The starting design was a 66-residue minibinder that sat with its first two helices against the abasic site processing protein of a Gammaproteobacteria bacterium, on a surface made largely of loops.

The starting binder sequence: DWDEQEEEYDANLPIAIKAARKYFKNNPGLSGVSDETIEQIAFIALMQAYDNGDPKGHMKFIKKLI

The target sequence, possibly a single domain of the protein: MCGRFSSALKPSNAWLEFMQEWPDELFERYNVSPASQIGVFVEGKCHAMRWGLVPSWSKAISTKYATFNARIESIESKPAFRNAWRSNQKCLIPALGYYEWQAEQGEKQPYFLTSEDGEPLVFAGLWDECRFGDATLKSCTIITTESKGSLQHLHSRMPVMLSVELARQWLQSKEDKSLLLDGGLTDFNVYRVDKRVNNSREEAKELISPI

On the binder's first helix, Trp2 and Asp3 met the target's N-terminus, while Glu6 and Asp10 formed salt bridges with the target's Arg71. The second helix laid Phe43, Leu46, Met47 and Tyr50 against the target's Tyr65, and Gln40, Phe43 and Ile44 against the target's Trp57. Polar contacts flanked this patch: binder Glu36 and Glu39 paired with target Arg86 and Arg82, respectively, and binder Asp51 hydrogen-bonded to the target loop from Ser62 to Lys64.

Nothing was measured in a lab: a prediction model supplied every structure, and its interface score decided every outcome. Each mutation was made on the working design, meaning the best one so far, and judged against it.

Trial 1 made p.Glu6Phe in the first helix, and the variant scored below the starting design. The glutamate had rested against the target's Met1 and Arg71, forming a salt bridge with the arginine. With phenylalanine there, the binder could not be placed reliably, so there were no new contacts to read. A likely cause was the loss of a negative charge beside Arg71, perhaps compounded by the bulk of the ring.

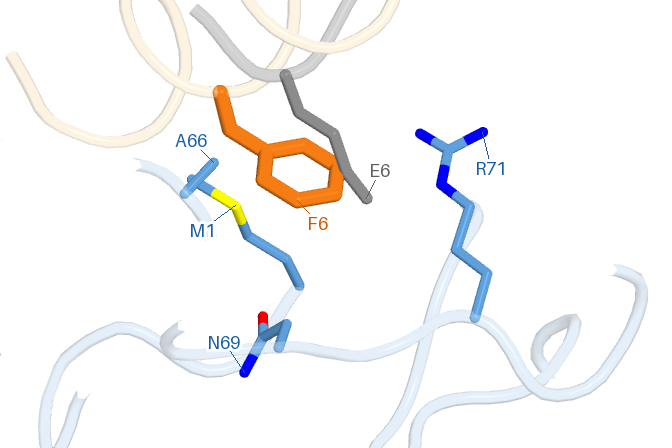
The p.Glu6Phe site, with the old side chain in gray, the new one in orange, and target residues Met1, Ala66, Asn69 and Arg71 in blue. Throughout, dashed lines are the polar contacts of just the one model drawn; only those that persist from model to model count as bonds in the text.

In trial 2, p.Trp2Tyr left the predicted affinity essentially unchanged. At the start of the first helix, tryptophan had touched the target's Met1, Pro34, Ala66 and Phe68. Tyrosine kept Met1 and Phe68, gave up Pro34 and Ala66, and reached the target's Gly3. A smaller aromatic ring apparently served about as well here. The working design kept Trp2.

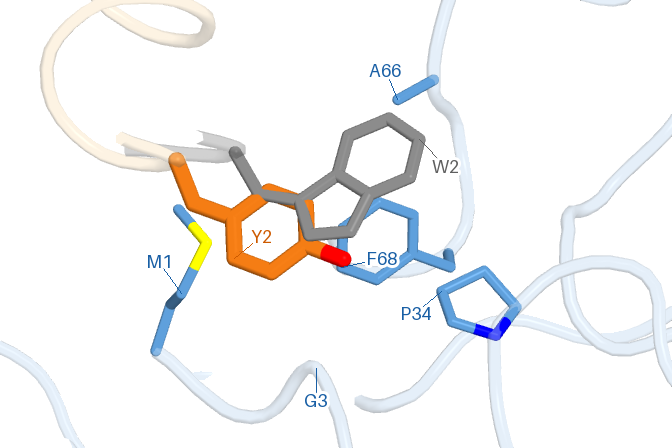
The p.Trp2Tyr mutation beside target residues Met1, Gly3, Pro34, Ala66 and Phe68.

Trial 3 introduced p.Tyr9Ile, which was predicted to bind more weakly. From the first helix, the tyrosine had lain against the target's Tyr65 and Ala66 and hydrogen-bonded to the target backbone at Lys64 and Ala66. The isoleucine variant gave no trustworthy arrangement of the complex. An isoleucine side chain cannot form hydrogen bonds, so it may have left that stretch of backbone without a polar partner. Tyr9 stayed.

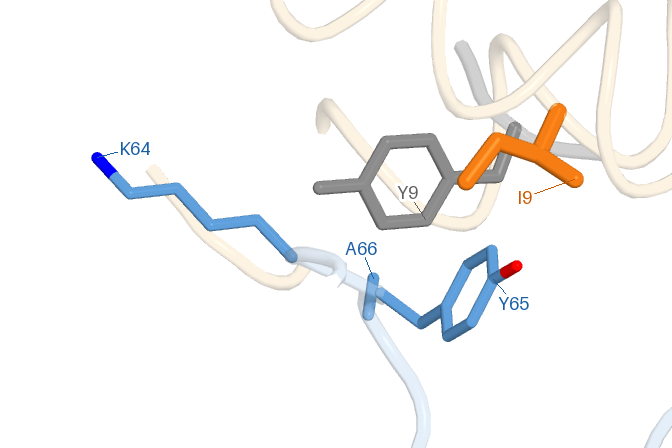
The p.Tyr9Ile mutation with target residues Lys64, Tyr65 and Ala66.

Trial 4, p.Glu6Gln, was inferior by the score and was dropped. Glutamine is close to glutamate in size but neutral, so it could not reproduce the salt bridge to the target's Arg71. Whether it still touched the target's Met1 was unclear, because the modelled placement was uncertain. Read alongside trial 1, this nearly shape-preserving change suggested that the charge itself mattered at position 6.

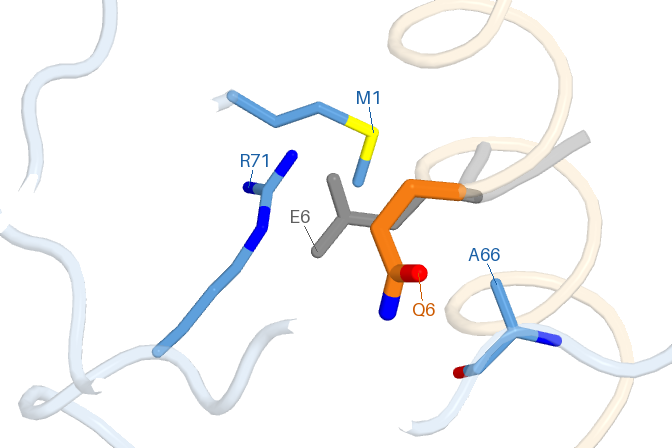
A close-up of p.Glu6Gln and target residues Met1, Ala66 and Arg71.

Trial 5 moved to the second helix with p.Met47Asn, and predicted affinity was lower. Methionine had nestled against the target's Ser62 and Tyr65, whereas the variant's position on the target was too uncertain to describe. Asparagine is shorter, more polar and less comfortable in a helix, so it probably made a poor cover for the tyrosine ring. Met47 was retained.

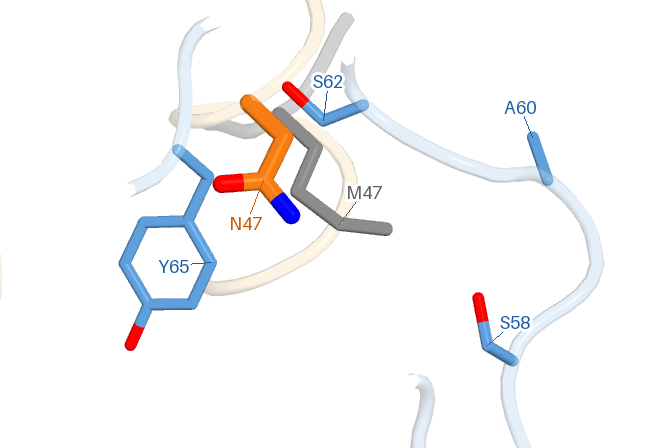
The p.Met47Asn mutation among target residues Ser58, Ala60, Ser62 and Tyr65.

In trial 6, p.Thr37Arg scored above the working design. This second-helix threonine had made no consistent contact with the target. The arginine came near the target's Lys59, a pairing of like charges that would ordinarily be unfavorable, so the contacts did not explain the gain. Arginine suits a helix better than threonine does, which offered one untested possibility. Arg37 was carried forward.

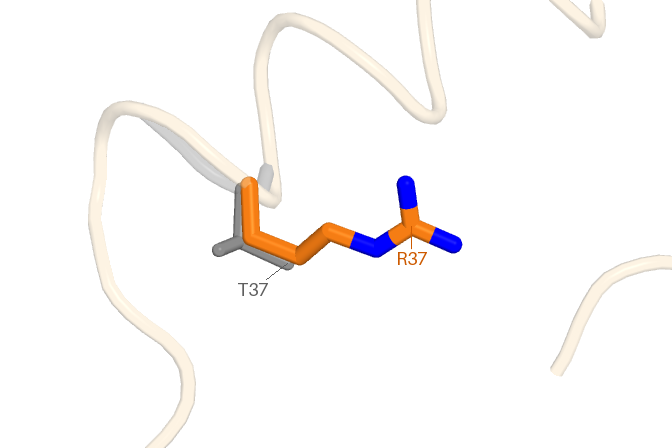
The p.Thr37Arg mutation, with no target residue near enough to be drawn.

Trial 7 applied p.Glu6Phe to the design carrying Arg37, and the result scored far below it. Here the glutamate had leaned on the target's Arg71 and formed a salt bridge with it. With phenylalanine, the model again failed to settle on a dependable complex. The apparent need for an acid at this position had survived a change elsewhere in the binder, and Glu6 remained.

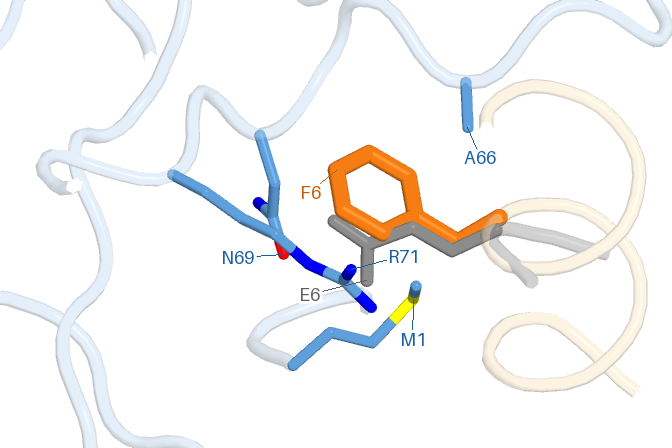
A view of p.Glu6Phe with target residues Met1, Ala66, Asn69 and Arg71.

With p.Leu13Ile in trial 8, the design was predicted to bind more weakly. Leucine, on the first helix, had sat against the target's Pro79, while isoleucine only grazed that proline and the target's Tyr65. The two side chains are isomers, but isoleucine branches closer to the backbone and presumably filled the space less well. Binder Arg37 also ceased to lie near target Lys59, yet the variant still lost ground. Leu13 was kept.

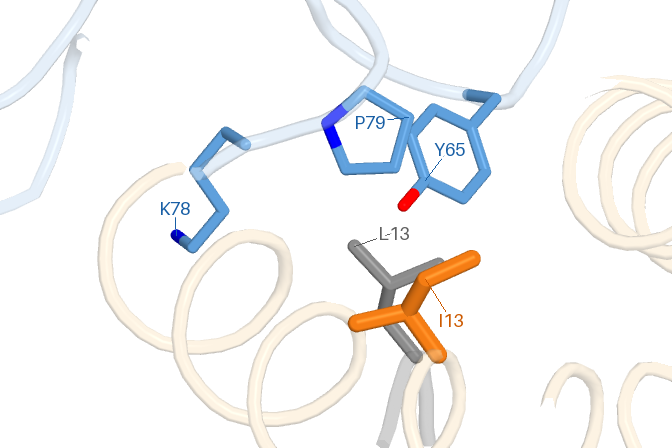
The p.Leu13Ile mutation next to target residues Tyr65, Lys78 and Pro79.

Trial 9 made p.Glu7Asp, and predicted affinity was higher. The first-helix glutamate had held no lasting contact with the target, but the aspartate formed a salt bridge with the target's Arg71, joining binder Glu6 and Asp10 around it. Since the charge was unchanged, the shorter side chain probably positioned its carboxylate better. The close approach of binder Arg37 to target Lys59 also disappeared, which may have helped. The working design now carried Asp7 and Arg37.

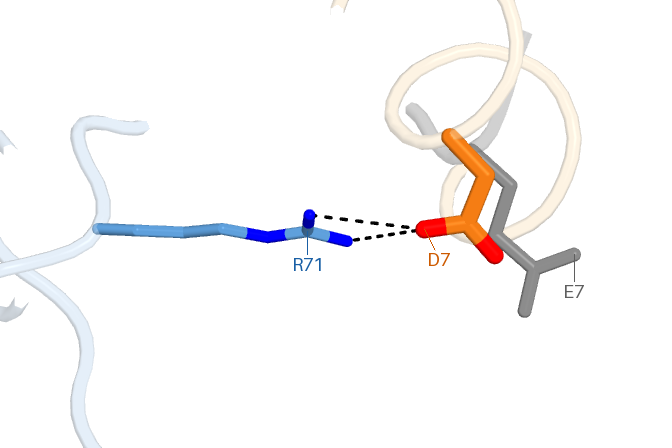
A close-up of p.Glu7Asp and the target's Arg71.

Trial 10, p.Leu46Met, scored below this updated working design. Both side chains reached from the second helix to the target's Tyr65, so the contacts alone did not account for the difference. Methionine is more flexible and may have cost more to hold in place against the ring. The leucine stayed.

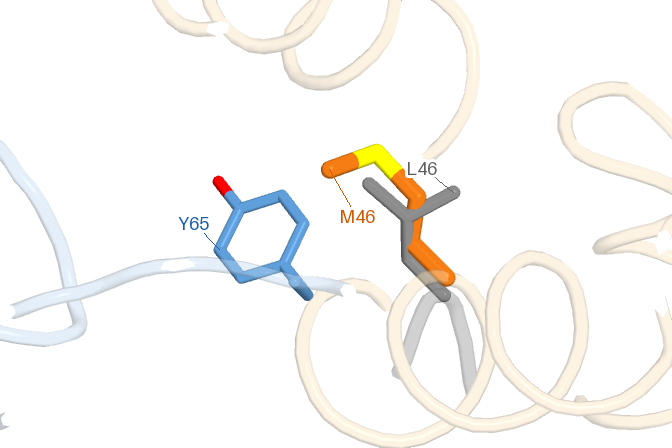
The p.Leu46Met mutation beside the target's Tyr65.

In trial 11, p.Tyr50Trp proved far inferior by the score. The second-helix tyrosine had pressed against the target's Lys64 and Tyr65, but tryptophan found no stable contact. Binder Tyr9 also lost its hydrogen bonds to the target backbone at Lys64 and Ala66, along with its packing against Ala66. Added contacts from binder Trp2 to target Pro34 and from binder Glu6 to target Met1 did not compensate. The larger ring seemed to fit this loop poorly and to unsettle its surroundings, and Tyr50 was retained.

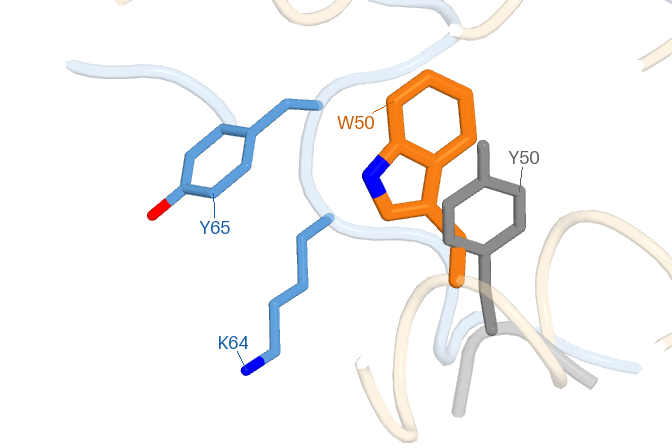
The p.Tyr50Trp mutation with target residues Lys64 and Tyr65.

Trial 12 changed the next residue with p.Asp51Asn, and predicted affinity was much lower. Aspartate had touched the target's Ser62 and hydrogen-bonded to Ser62, Thr63 and the backbone of Thr63 and Lys64. Asparagine held on to Ser62 alone. A carboxylate can accept hydrogen bonds through both oxygens, and replacing one with a donor group probably spoiled the match to the loop's hydroxyl and backbone NH groups. Contacts shifted elsewhere too: binder Phe43 gained target Pro55, for example, while binder Tyr9 lost its hydrogen bond to target Ala66. The mutation was discarded.

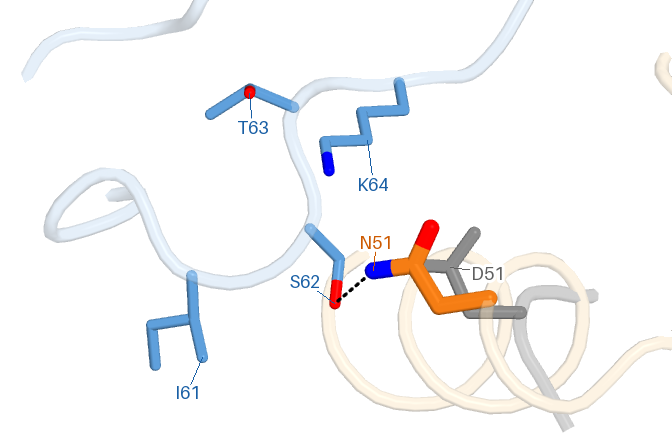
The p.Asp51Asn mutation alongside target residues Ile61, Ser62, Thr63 and Lys64.

The variant in trial 13, p.Glu39Val, was predicted to bind far more weakly. The second-helix glutamate had formed a salt bridge with the target's Arg82. Valine instead touched the target's Pro79, and binder Tyr50 lost contact with target Lys64. A small hydrophobic contact appeared to be a poor exchange for the charge pair, and valine's weaker preference for helices may have added to the cost. Glu39 remained.

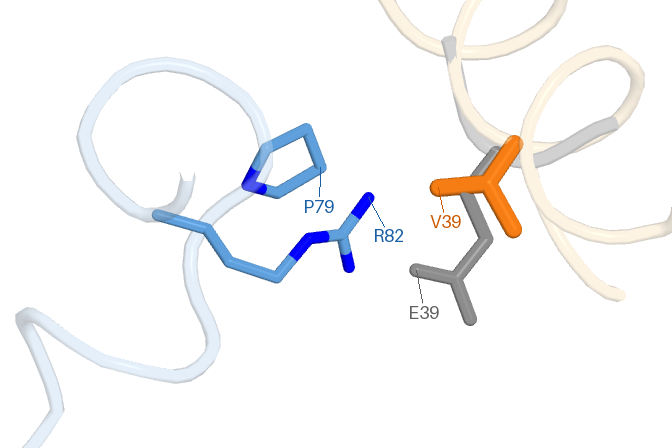
A view of p.Glu39Val with target residues Pro79 and Arg82.

Trial 14 made p.Asp7Ser, which scored far below the working design. Aspartate's salt bridge to the target's Arg71 vanished, and serine made no persistent contact in its place. Binder Asp10 lost its own bridge to Arg71 and binder Tyr50 lost target Lys64, although binder Glu6 regained target Met1. With glutamate, aspartate and serine all tried, position 7 seemed to need short reach and negative charge together. Asp7 was kept.

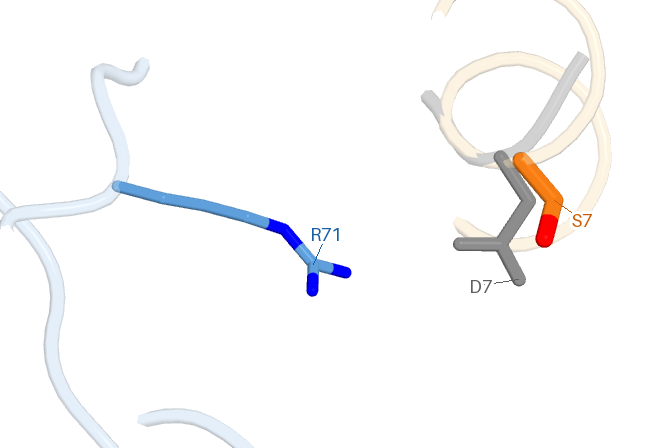
The p.Asp7Ser mutation beside the target's Arg71.

In trial 15, p.Tyr9Gln gave a design predicted to bind more tightly. Glutamine preserved the tyrosine's packing against the target's Tyr65 and Ala66 and its hydrogen bond to the Ala66 backbone. It gave up the bond to the target's Lys64 backbone, but binder Gln5 now made one there. Binder Asp3 also recovered a hydrogen bond to the backbone of target Met1, and binder Glu6 settled against that methionine. Taken with trial 3, this suggested that hydrogen bonding mattered more than an aromatic ring, and that a slimmer side chain let the first helix seat better. Gln9 entered the working design.

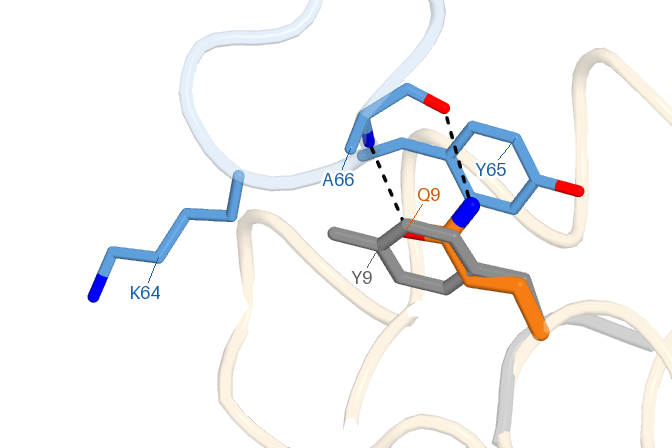
A close-up of p.Tyr9Gln and target residues Lys64, Tyr65 and Ala66.

Trial 16, p.Glu36Asp, came out about level with the working design. The second-helix glutamate had paired with the target's Arg86, whereas the shorter aspartate paired with the target's Arg82. One salt bridge apparently stood in for the other, and Glu36 was left in place.

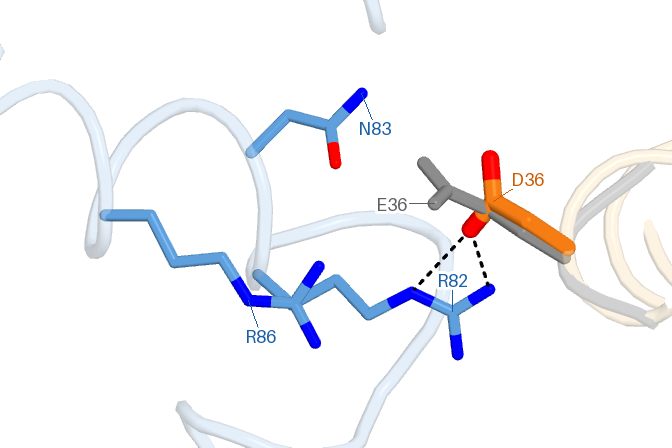
The p.Glu36Asp mutation with target residues Arg82, Asn83 and Arg86.

The best design overall came from trial 15 and combined p.Glu7Asp, p.Tyr9Gln and p.Thr37Arg. It scored far above the starting design, and its interface was predicted with confidence.

The final binder sequence: DWDEQEDEQDANLPIAIKAARKYFKNNPGLSGVSDERIEQIAFIALMQAYDNGDPKGHMKFIKKLI

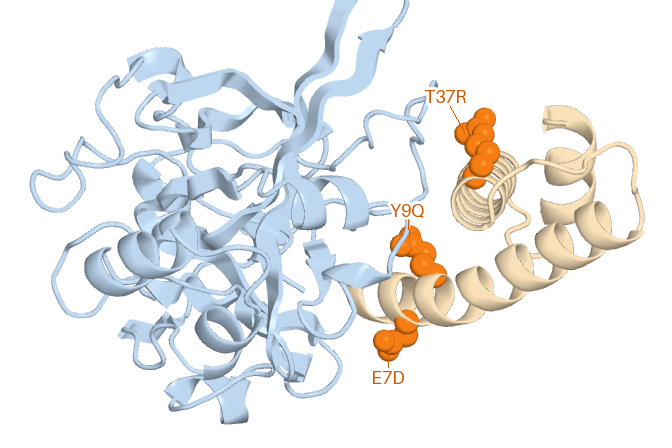
The whole final complex, with the target in pale blue, the binder in pale orange, and the side chains that differ from the start as orange spheres.

Against this target, the predictions favored a binder that met the basic residues with well-placed acids. Binder Glu6, Asp7 and Asp10 gathered around target Arg71, and binder Glu39 paired with target Arg82. Length mattered at position 7, where aspartate was preferred, while position 36 accepted either acid. Along the target loop from Ser62 to Ala66, the predictions favored hydrogen-bonding partners, specifically aspartate at binder position 51 and glutamine at position 9.

The favored packing came from binder Leu46, Met47 and Tyr50 against target Tyr65, binder Leu13 against target Pro79, and either tryptophan or tyrosine at binder position 2. Binder Asp3, Gln5, Asp10, Gln40, Phe43 and Ile44 also lay in the interface but were never varied, and Arg37 was favored despite having no target contact in the final model. The changes to avoid, by these predictions, were removing the charge at binder positions 6, 7, 39 or 51, placing isoleucine at 9 or asparagine at 47, enlarging the ring at 50, and exchanging the leucines at 13 and 46 even for relatives as close as isoleucine and methionine, respectively.